# A nanobody against a Puniceispirillum ribbon-helix-helix protein

The surface this nanobody covered was mostly helical and rich in arginine and lysine, with a few aromatic and aliphatic side chains among the charges. It belonged to a ribbon-helix-helix domain-containing protein from Puniceispirillum.

Target sequence: MIQKRQKRNVRLAHLRTTIVLEPYIWECISDIMQRESIDLDWFCQEIDKRRQFSSLASSMRIVTLFYFRLLAHSYENSMKKQKAGTPILSAPTTARNPVDHLKSDNLRSAFNRFARNEKRV

Starting nanobody, numbered sequentially: EVQLLESGGGLVQPGGSLRLSCAASGRTLSTYAMAWFRQAPGKERELVSEIVNENYTIYADSVKGRFTISRDNSKNTLYLQMNSLKPEDTAVYYCNALLDDFSKIYDYWGQGTLVTVSS

Predicted complex (target, then binder):
Amino acid sequence: MIQKRQKRNVRLAHLRTTIVLEPYIWECISDIMQRESIDLDWFCQEIDKRRQFSSLASSMRIVTLFYFRLLAHSYENSMKKQKAGTPILSAPTTARNPVDHLKSDNLRSAFNRFARNEKRV
Amino acid sequence: EVQLLESGGGLVQPGGSLRLSCAASGRTLSTYAMAWFRQAPGKERELVSEIVNENYTIYADSVKGRFTISRDNSKNTLYLQMNSLKPEDTAVYYCNALLDDFSKIYDYWGQGTLVTVSS
């Protein structure tokens, strides 16, 4: 069965646009937004500011993949360090950064990775 | 402001080893994505290895198993241990530090250190 794509309207810095993504990708983005306490407009605006070669839809897929890959590595490392008995109450993040205290290390690192990939040195 | 200074390049025979260092000054880089890039004559600059964060490190396929990236936050220094060097590893090697903190993108480059691998 071919998974039908879904449209959502977003507000960028100075315009509104429609993004078309697969329902599973929208689920992943919703998961990021819940984990990080961000909204769709902010997420899309930050991606749009950094993209150069990829479409907004493609860039959103890429950042989403980077995020969950980084999250998986964070959990793997936490489990290696955490023998039995010490639970992790939230997703592994760096200690609070005074300049970036509102966003997790995983989100910031996903955007770092995306920004580097878009610069094409 | 951050300044990056690479060292440790030189002439080495195939099969040899070198260790590159990148000393950072100005501020601590523990939250930066740190990377080594290289550029051979007539080619585009390419990623060699990157420490994305403390949990995730990337290597180019051409260097996997031969090169090891590491960092020492107490010395504010990035390293690249290069083993089993090949003539195709000949390039200028650049240190890079990137931080995107959603207010600004900080992107710093060193001036490079030359590695020549030849008989």
């Amino acid at each position: 069965m071919i998974q039908k794509r879904q449209k959502r309207n977003v507000r960028l810095a100075h315009l509104r646009t429609t993004i078309v993504l697969e329902p599973y990708i929208w689920e992943c983005i919703s998961d990021i937004m819940q984990r990080e306490s961000i909204d769709l407009d902010w997420f899309c605006q930050e991606i749009d500011k950094r993209r150069q070669f990829s479409s907004l839809a493609s860039s959103m897929r890429i950042v989403t993949l980077f995020y969950f890959r980084l999250l998986a590595h964070s959990y793997e490392n936490s489990m290696k360090k955490q023998k039995a008995g010490t639970p992790i109450l939230s997703a592994p993040t760096t200690a609070r950064n005074p300049v970036d205290h509102l966003k997790s290390d995983n989100l910031r690192s996903a955007f770092n990775r995306f920004a580097r990939n878009e610069k094409r040195v | 402001e951050v300044q990056l200074l690479e060292s440790g390049g030189g002439l080495v025979q195939p099969g040899g080893s070198l260790r590159l260092s990148c000393a950072a000054s100005g501020r601590t880089l523990s939250t930066y994505a740190m990377a080594w890039f290289r550029q051979a004559p007539g080619k585009e600059r390419e990623l060699v290895s990157e420490i994305v964060n403390e949990n995730y490190t990337i290597y180019a396929d051409s260097v996997k198993g031969r090169f090891t990236i590491s960092r020492d936050n107490s010395k504010n220094t990035l390293y690249l241990q290069m083993n089993s060097l090949k003539p195709e590893d000949t390039a200028v090697y650049y240190c890079n530090a990137l931080l995107d903190d959603f207010s600004k993108i900080y992107d710093y480059w060193g001036q490079g250190t030359l590695v020549t691998v030849s008989s």

Every structure and every effect on binding described here came from computer prediction, not from measurement. Each mutant was compared with its parent, the best design up to that point.

## The contacts with target R108 and R69

We began in CDR3 with L99I, at a leucine that rested against target R108. This substitution was predicted to diminish binding. The isoleucine found no steady partner, and although binder I105 picked up target R50, the backbone hydrogen bonds from binder A33 to target R116 and binder D100 to target N112 disappeared. Branching closer to the backbone may have shifted the loop.

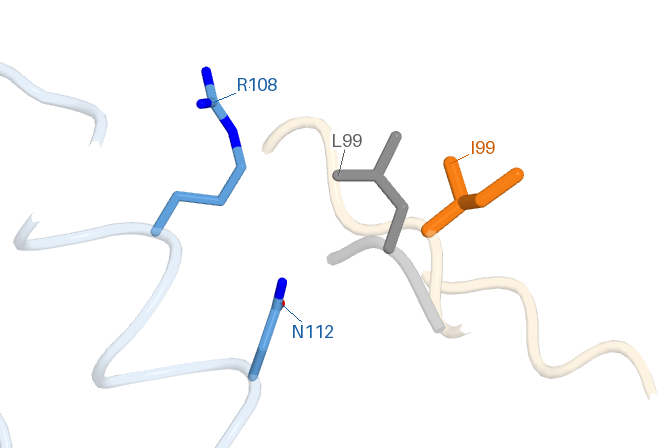
L99I beside target R108 and N112, with the old side chain in gray, the new one in orange and target residues in blue. Dashes in these pictures mark polar contacts in a single prediction; a bond that most other predictions lack is treated as absent in the text.

In CDR2, Y56F removed the hydroxyl from a tyrosine that hydrogen-bonded to target R69 and lay against R69, L70 and H73. Affinity was expected to stay about level. Phenylalanine kept all three packing contacts, suggesting that the ring mattered more than the hydrogen bond.

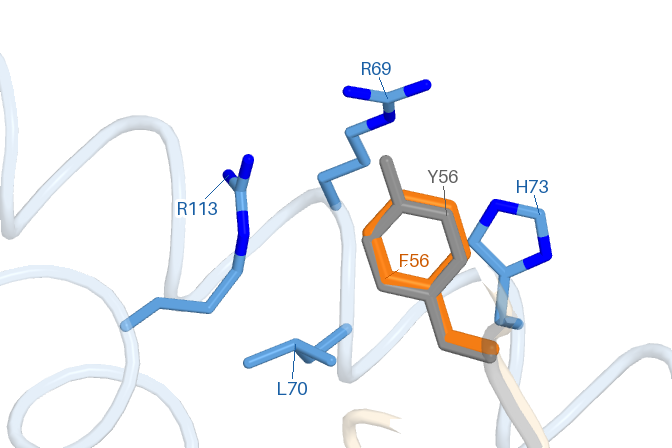
Y56F with target R69, L70, H73 and R113.

T31S altered a CDR1 threonine whose backbone hydrogen-bonded to target R108. It left predicted binding essentially unchanged. Serine kept that bond, which needs no particular side chain, though binder Y56 lost its packing against target R69.

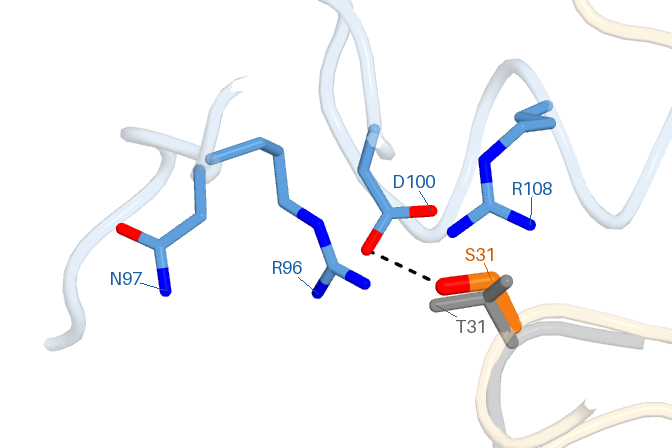
T31S with target R96, N97, D100 and R108.

The next mutant combined I58A and L99E, replacing side chains that leaned on target R113 and R108, respectively. The pair was expected to reduce affinity sharply, and no reliable complex emerged. Both substitutions removed hydrocarbon that can lie along an arginine's stem, but their effects could not be separated.

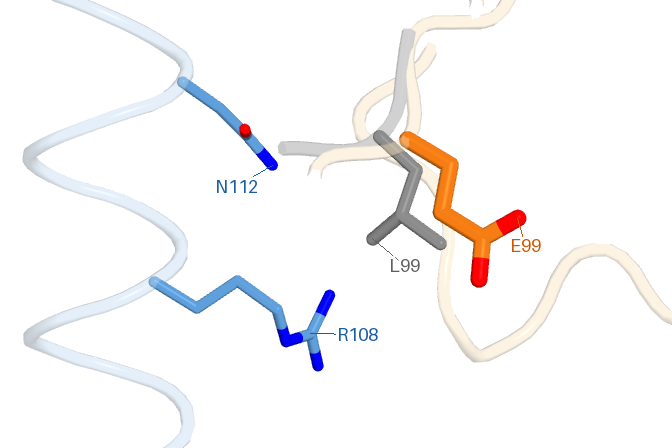
L99E near target R108 and N112.

## Around target R116

E50Y came together with E54N. Binder E50 formed salt bridges with target R113 and R116, while E54 only grazed target N77. Binding was predicted to diminish greatly, and the nanobody could not be placed with confidence. Losing the charge that paired with two arginines was the likelier cause, although neither substitution was tested alone.

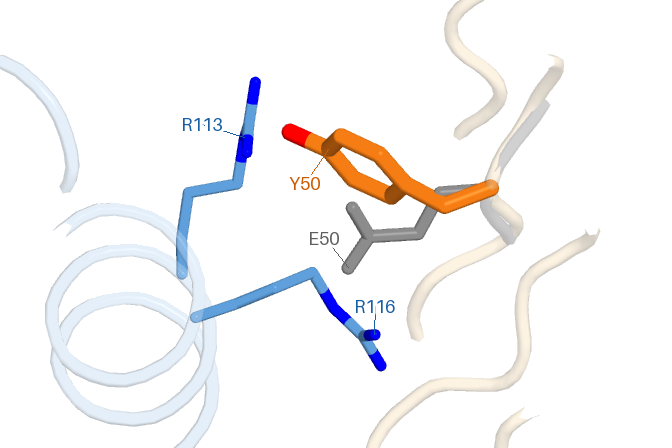
E50Y, overlaid on the parent's pose, with target R113 and R116.

N96T changed a CDR3 asparagine that hydrogen-bonded to target R116. This single substitution was expected to reduce affinity severely, leaving the binding mode unresolved. Threonine is polar too, but its shorter, branched side chain probably could not meet the arginine as the amide did.

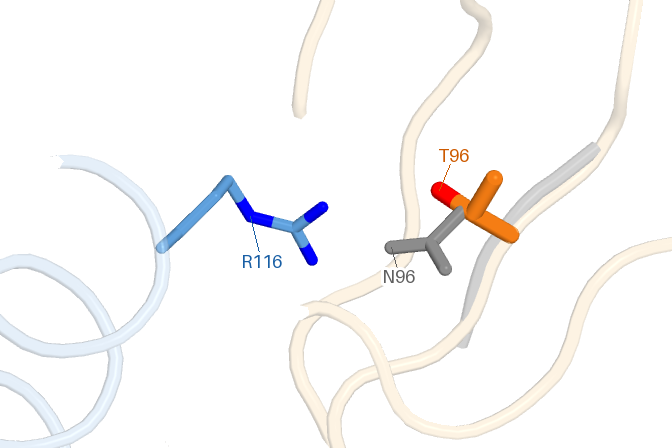
N96T, overlaid on the parent's pose, with target R116.

Then came A33S with L98F. Binder A33 held target R116 through its backbone, and L98 touched target N112 and R116. Together they were predicted to boost binding, and this mutant became the parent. Serine kept the backbone bond and added another hydrogen bond to R116, while phenylalanine extended the packing to target A115 and K119. Either or both could have supplied the gain.

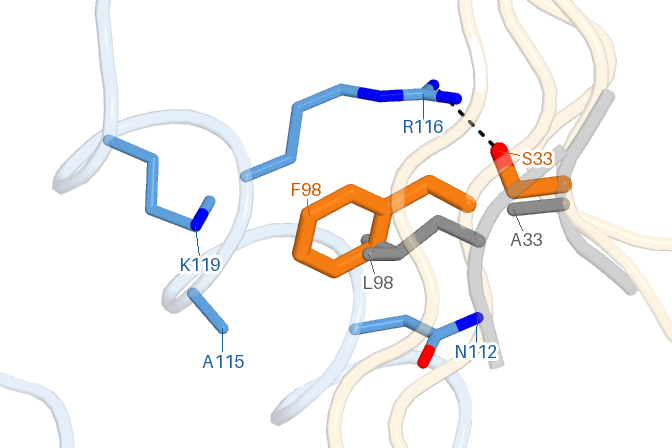
L98F and A33S with target N112, A115, R116 and K119.

## From target L70 across to W42

V52I and Y56E were made together in CDR2. The valine now only brushed target L70 and S109, and the tyrosine still bonded to R69 and covered R69, L70 and H73. A large drop in affinity was expected. Yet the isoleucine reached target R113, and the glutamate formed salt bridges with R69 and R113 while still touching L70 and H73. Elsewhere, binder S33 lost both hydrogen bonds to target R116, and I58 left target R113. The new salt bridges apparently could not make up for these losses.

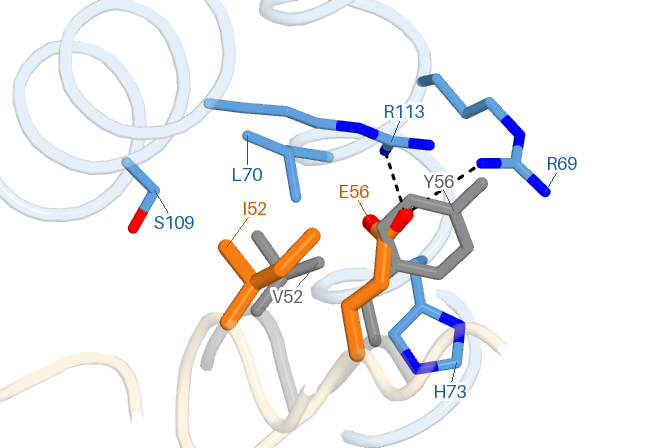
Y56E and V52I with target R69, L70, H73, S109 and R113.

In CDR3, N96R accompanied F102M. The asparagine bonded to target R116, and the phenylalanine nestled among target W42, L107, R108 and F111. This mutant was predicted to diminish binding drastically and gave no dependable structure. It would have set a positive charge beside R116 and removed a ring from an aromatic cluster, and either might have been enough.

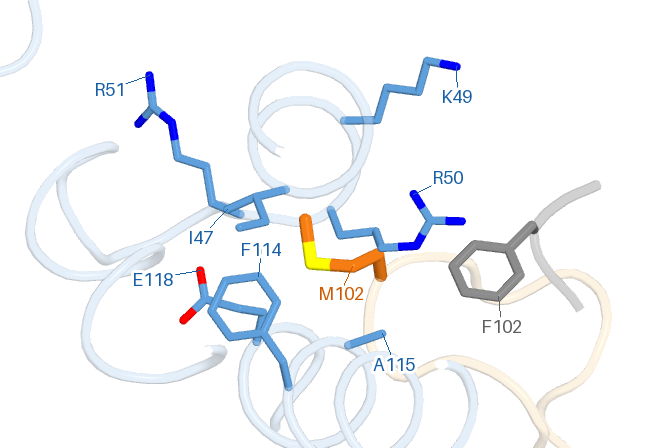
F102M, overlaid on the parent's pose, with target residues including I47, R50, F114 and A115.

## The helix from target S109 to K119

S33Y put a large ring in place of the serine that made two hydrogen bonds to target R116. It was expected to enhance affinity and was carried forward. Tyrosine retained the backbone bond, packed against target S109 and N112, and hydrogen-bonded to S109. Binder F37 and I105 gained contacts with target R116 and K119, respectively. In exchange, binder N53 lost its bond to S109, E50 its packing against R116, and N55 its packing against H73. The ring probably filled space that serine had left open.

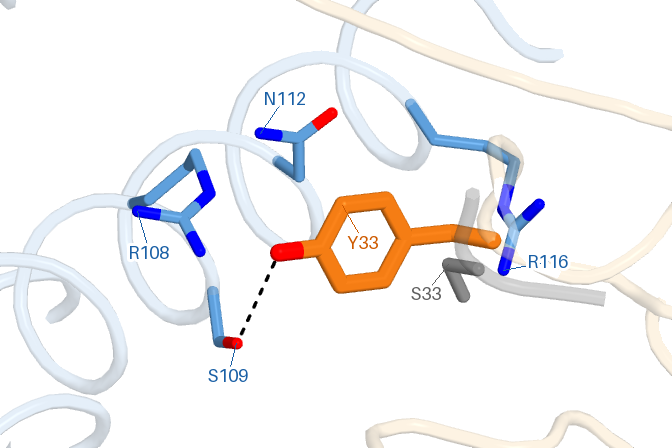
S33Y with target R108, S109, N112 and R116.

F98M replaced the ring spanning target N112, A115, R116 and K119. The prediction was for greatly diminished binding. Methionine kept the first three contacts but missed K119, as did binder I105 and D107, and binder D100 lost its backbone bond to N112. Binder F102 gained contacts with target K103 and L107, evidently too little to compensate. A flexible chain may have braced this stretch of helix less well than a flat ring.

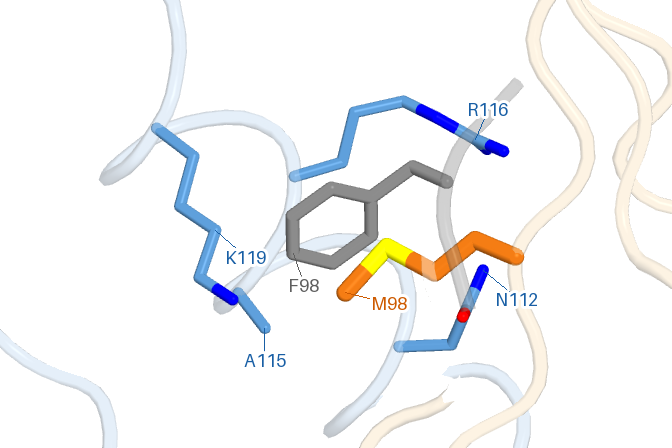
F98M with target N112, A115, R116 and K119.

## The CDR2 and CDR3 contact patches

Y56F was tried again in the new parent, where the tyrosine bonded to target R69 and lay against L70 and H73. No appreciable change in affinity was expected. Phenylalanine touched all three, while binder N55 slipped off target N77. Once more the hydroxyl looked dispensable.

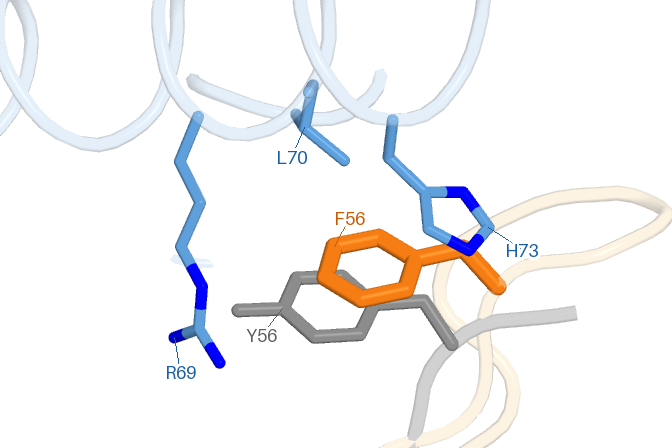
Y56F with target R69, L70 and H73.

Y56L changed that same tyrosine, this time alongside D100Y, at an aspartate with a salt bridge to target R50 and a backbone bond to N112. Predicted binding fell steeply, with no trustworthy placement of the nanobody. The mutant gave up both a ring and a charge pair, so the cause remained ambiguous.

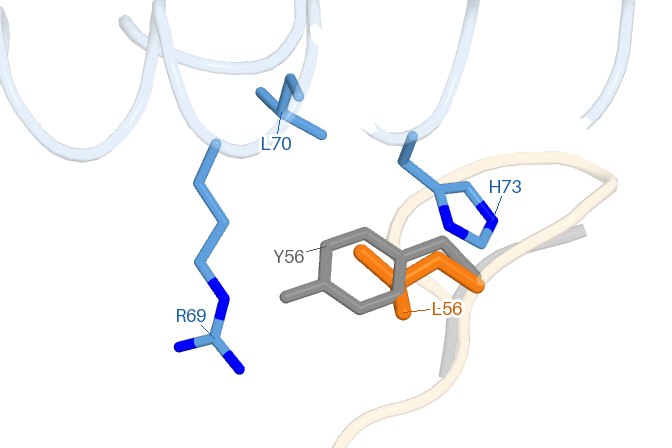
Y56L, overlaid on the parent's pose, with target R69, L70 and H73.

Another pair joined V52D, at a valine touching target L70, with F98Y, at the ring lying across target N112, A115, R116 and K119. It was expected to reduce affinity markedly, and the complex was too uncertain to interpret. A charge against leucine would plausibly be costly, so this mutant did not establish whether tyrosine could serve at 98.

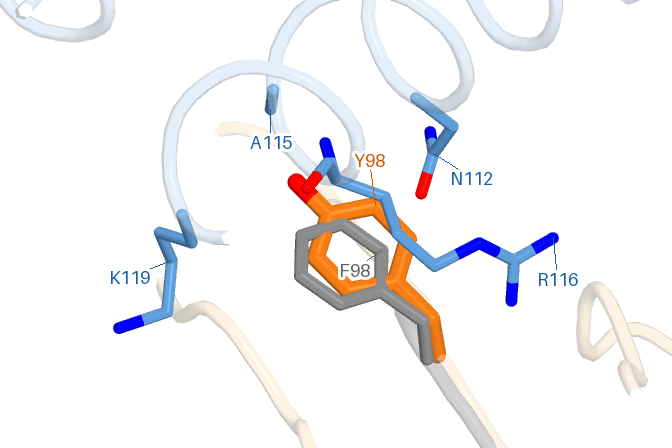
F98Y, overlaid on the parent's pose, with target N112, A115, R116 and K119.

F98Q, on its own, put a polar amide in place of that ring and its four partners. It was predicted to diminish binding heavily and yielded no convincing pose. Taken with methionine, it suggested that this site preferred a broad, rigid, nonpolar side chain.

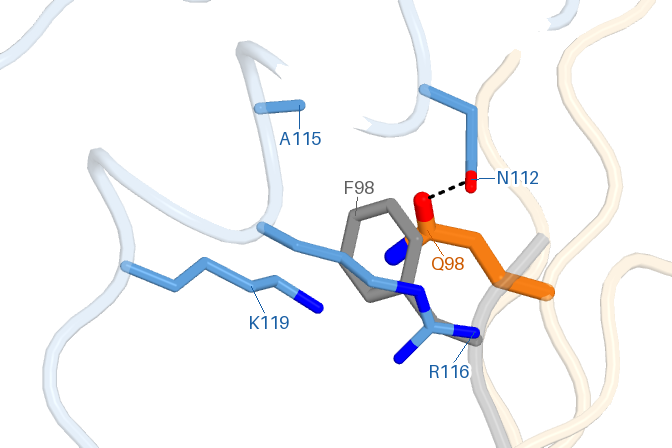
F98Q with target N112, A115, R116 and K119.

F102L altered the phenylalanine that now sat among target W42, R50, R108 and F111. Expected affinity was far lower, and the arrangement of the two proteins became uncertain. Leucine is still hydrophobic, so the site probably needed the size and flat face of a ring, as the earlier mutant containing F102M had hinted.

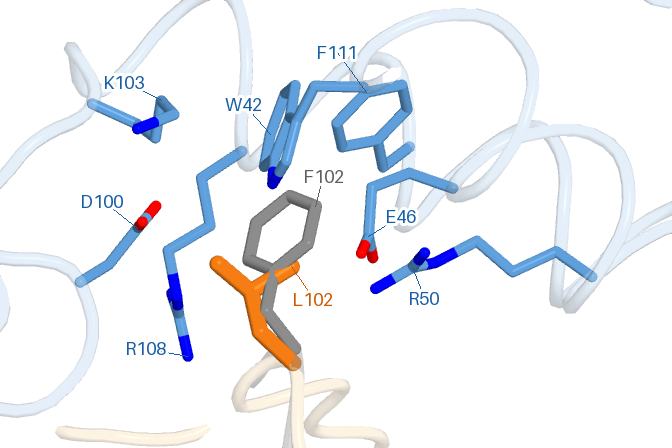
F102L with target residues including W42, E46, R50, R108 and F111.

E50M and D100E changed two acidic residues, the first paired with target R113 and R116, the second with R50 and, through its backbone, N112. Binding was predicted to diminish profoundly, again without a credible complex. Methionine could not form salt bridges, and the longer glutamate may have fitted poorly, but their shares of the loss were unknown.

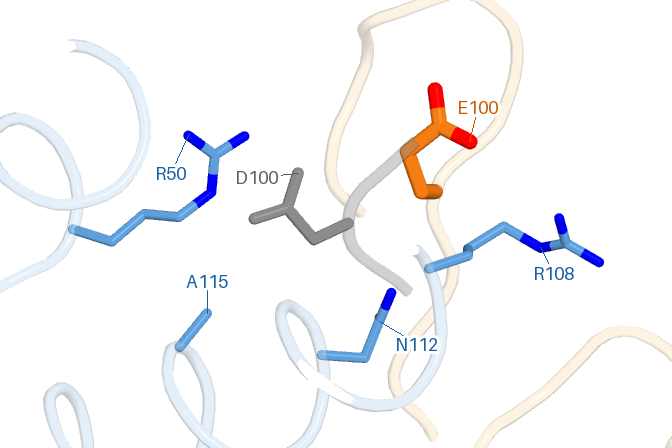
D100E, overlaid on the parent's pose, with target R50, R108, N112 and A115.

## What this surface asks of a binder

The best design differed from the start by A33Y and L98F. It was predicted to bind far better, though its modelled interface was only moderately confident.

Final nanobody: EVQLLESGGGLVQPGGSLRLSCAASGRTLSTYYMAWFRQAPGKERELVSEIVNENYTIYADSVKGRFTISRDNSKNTLYLQMNSLKPEDTAVYYCNAFLDDFSKIYDYWGQGTLVTVSS

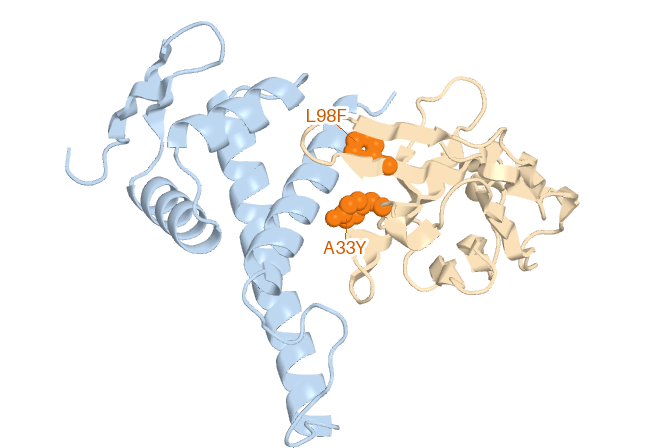
The final complex, with the target in pale blue, the binder in pale orange and the side chains that differ from the start as orange spheres.

The predictions favored aromatic rings along the target's helices: binder Y33 against S109 and N112, F98 across N112, A115, R116 and K119, and F102 beside W42 and F111. At binder position 56, tyrosine and phenylalanine served about equally against target L70 and H73, and position 31 accepted serine or threonine.

They also favored keeping the polar partners of the target's arginines: binder N96 for R116, E50 for R113 and R116, and D100 for R50, although the two acids were changed only in double mutants. The substitutions to avoid were non-aromatic replacements for F98 or F102, threonine at 96 and isoleucine at 99. Positive as this surface was, every mutant that introduced an acid at binder position 52, 56 or 99, each alongside a second substitution, was predicted to bind much less well.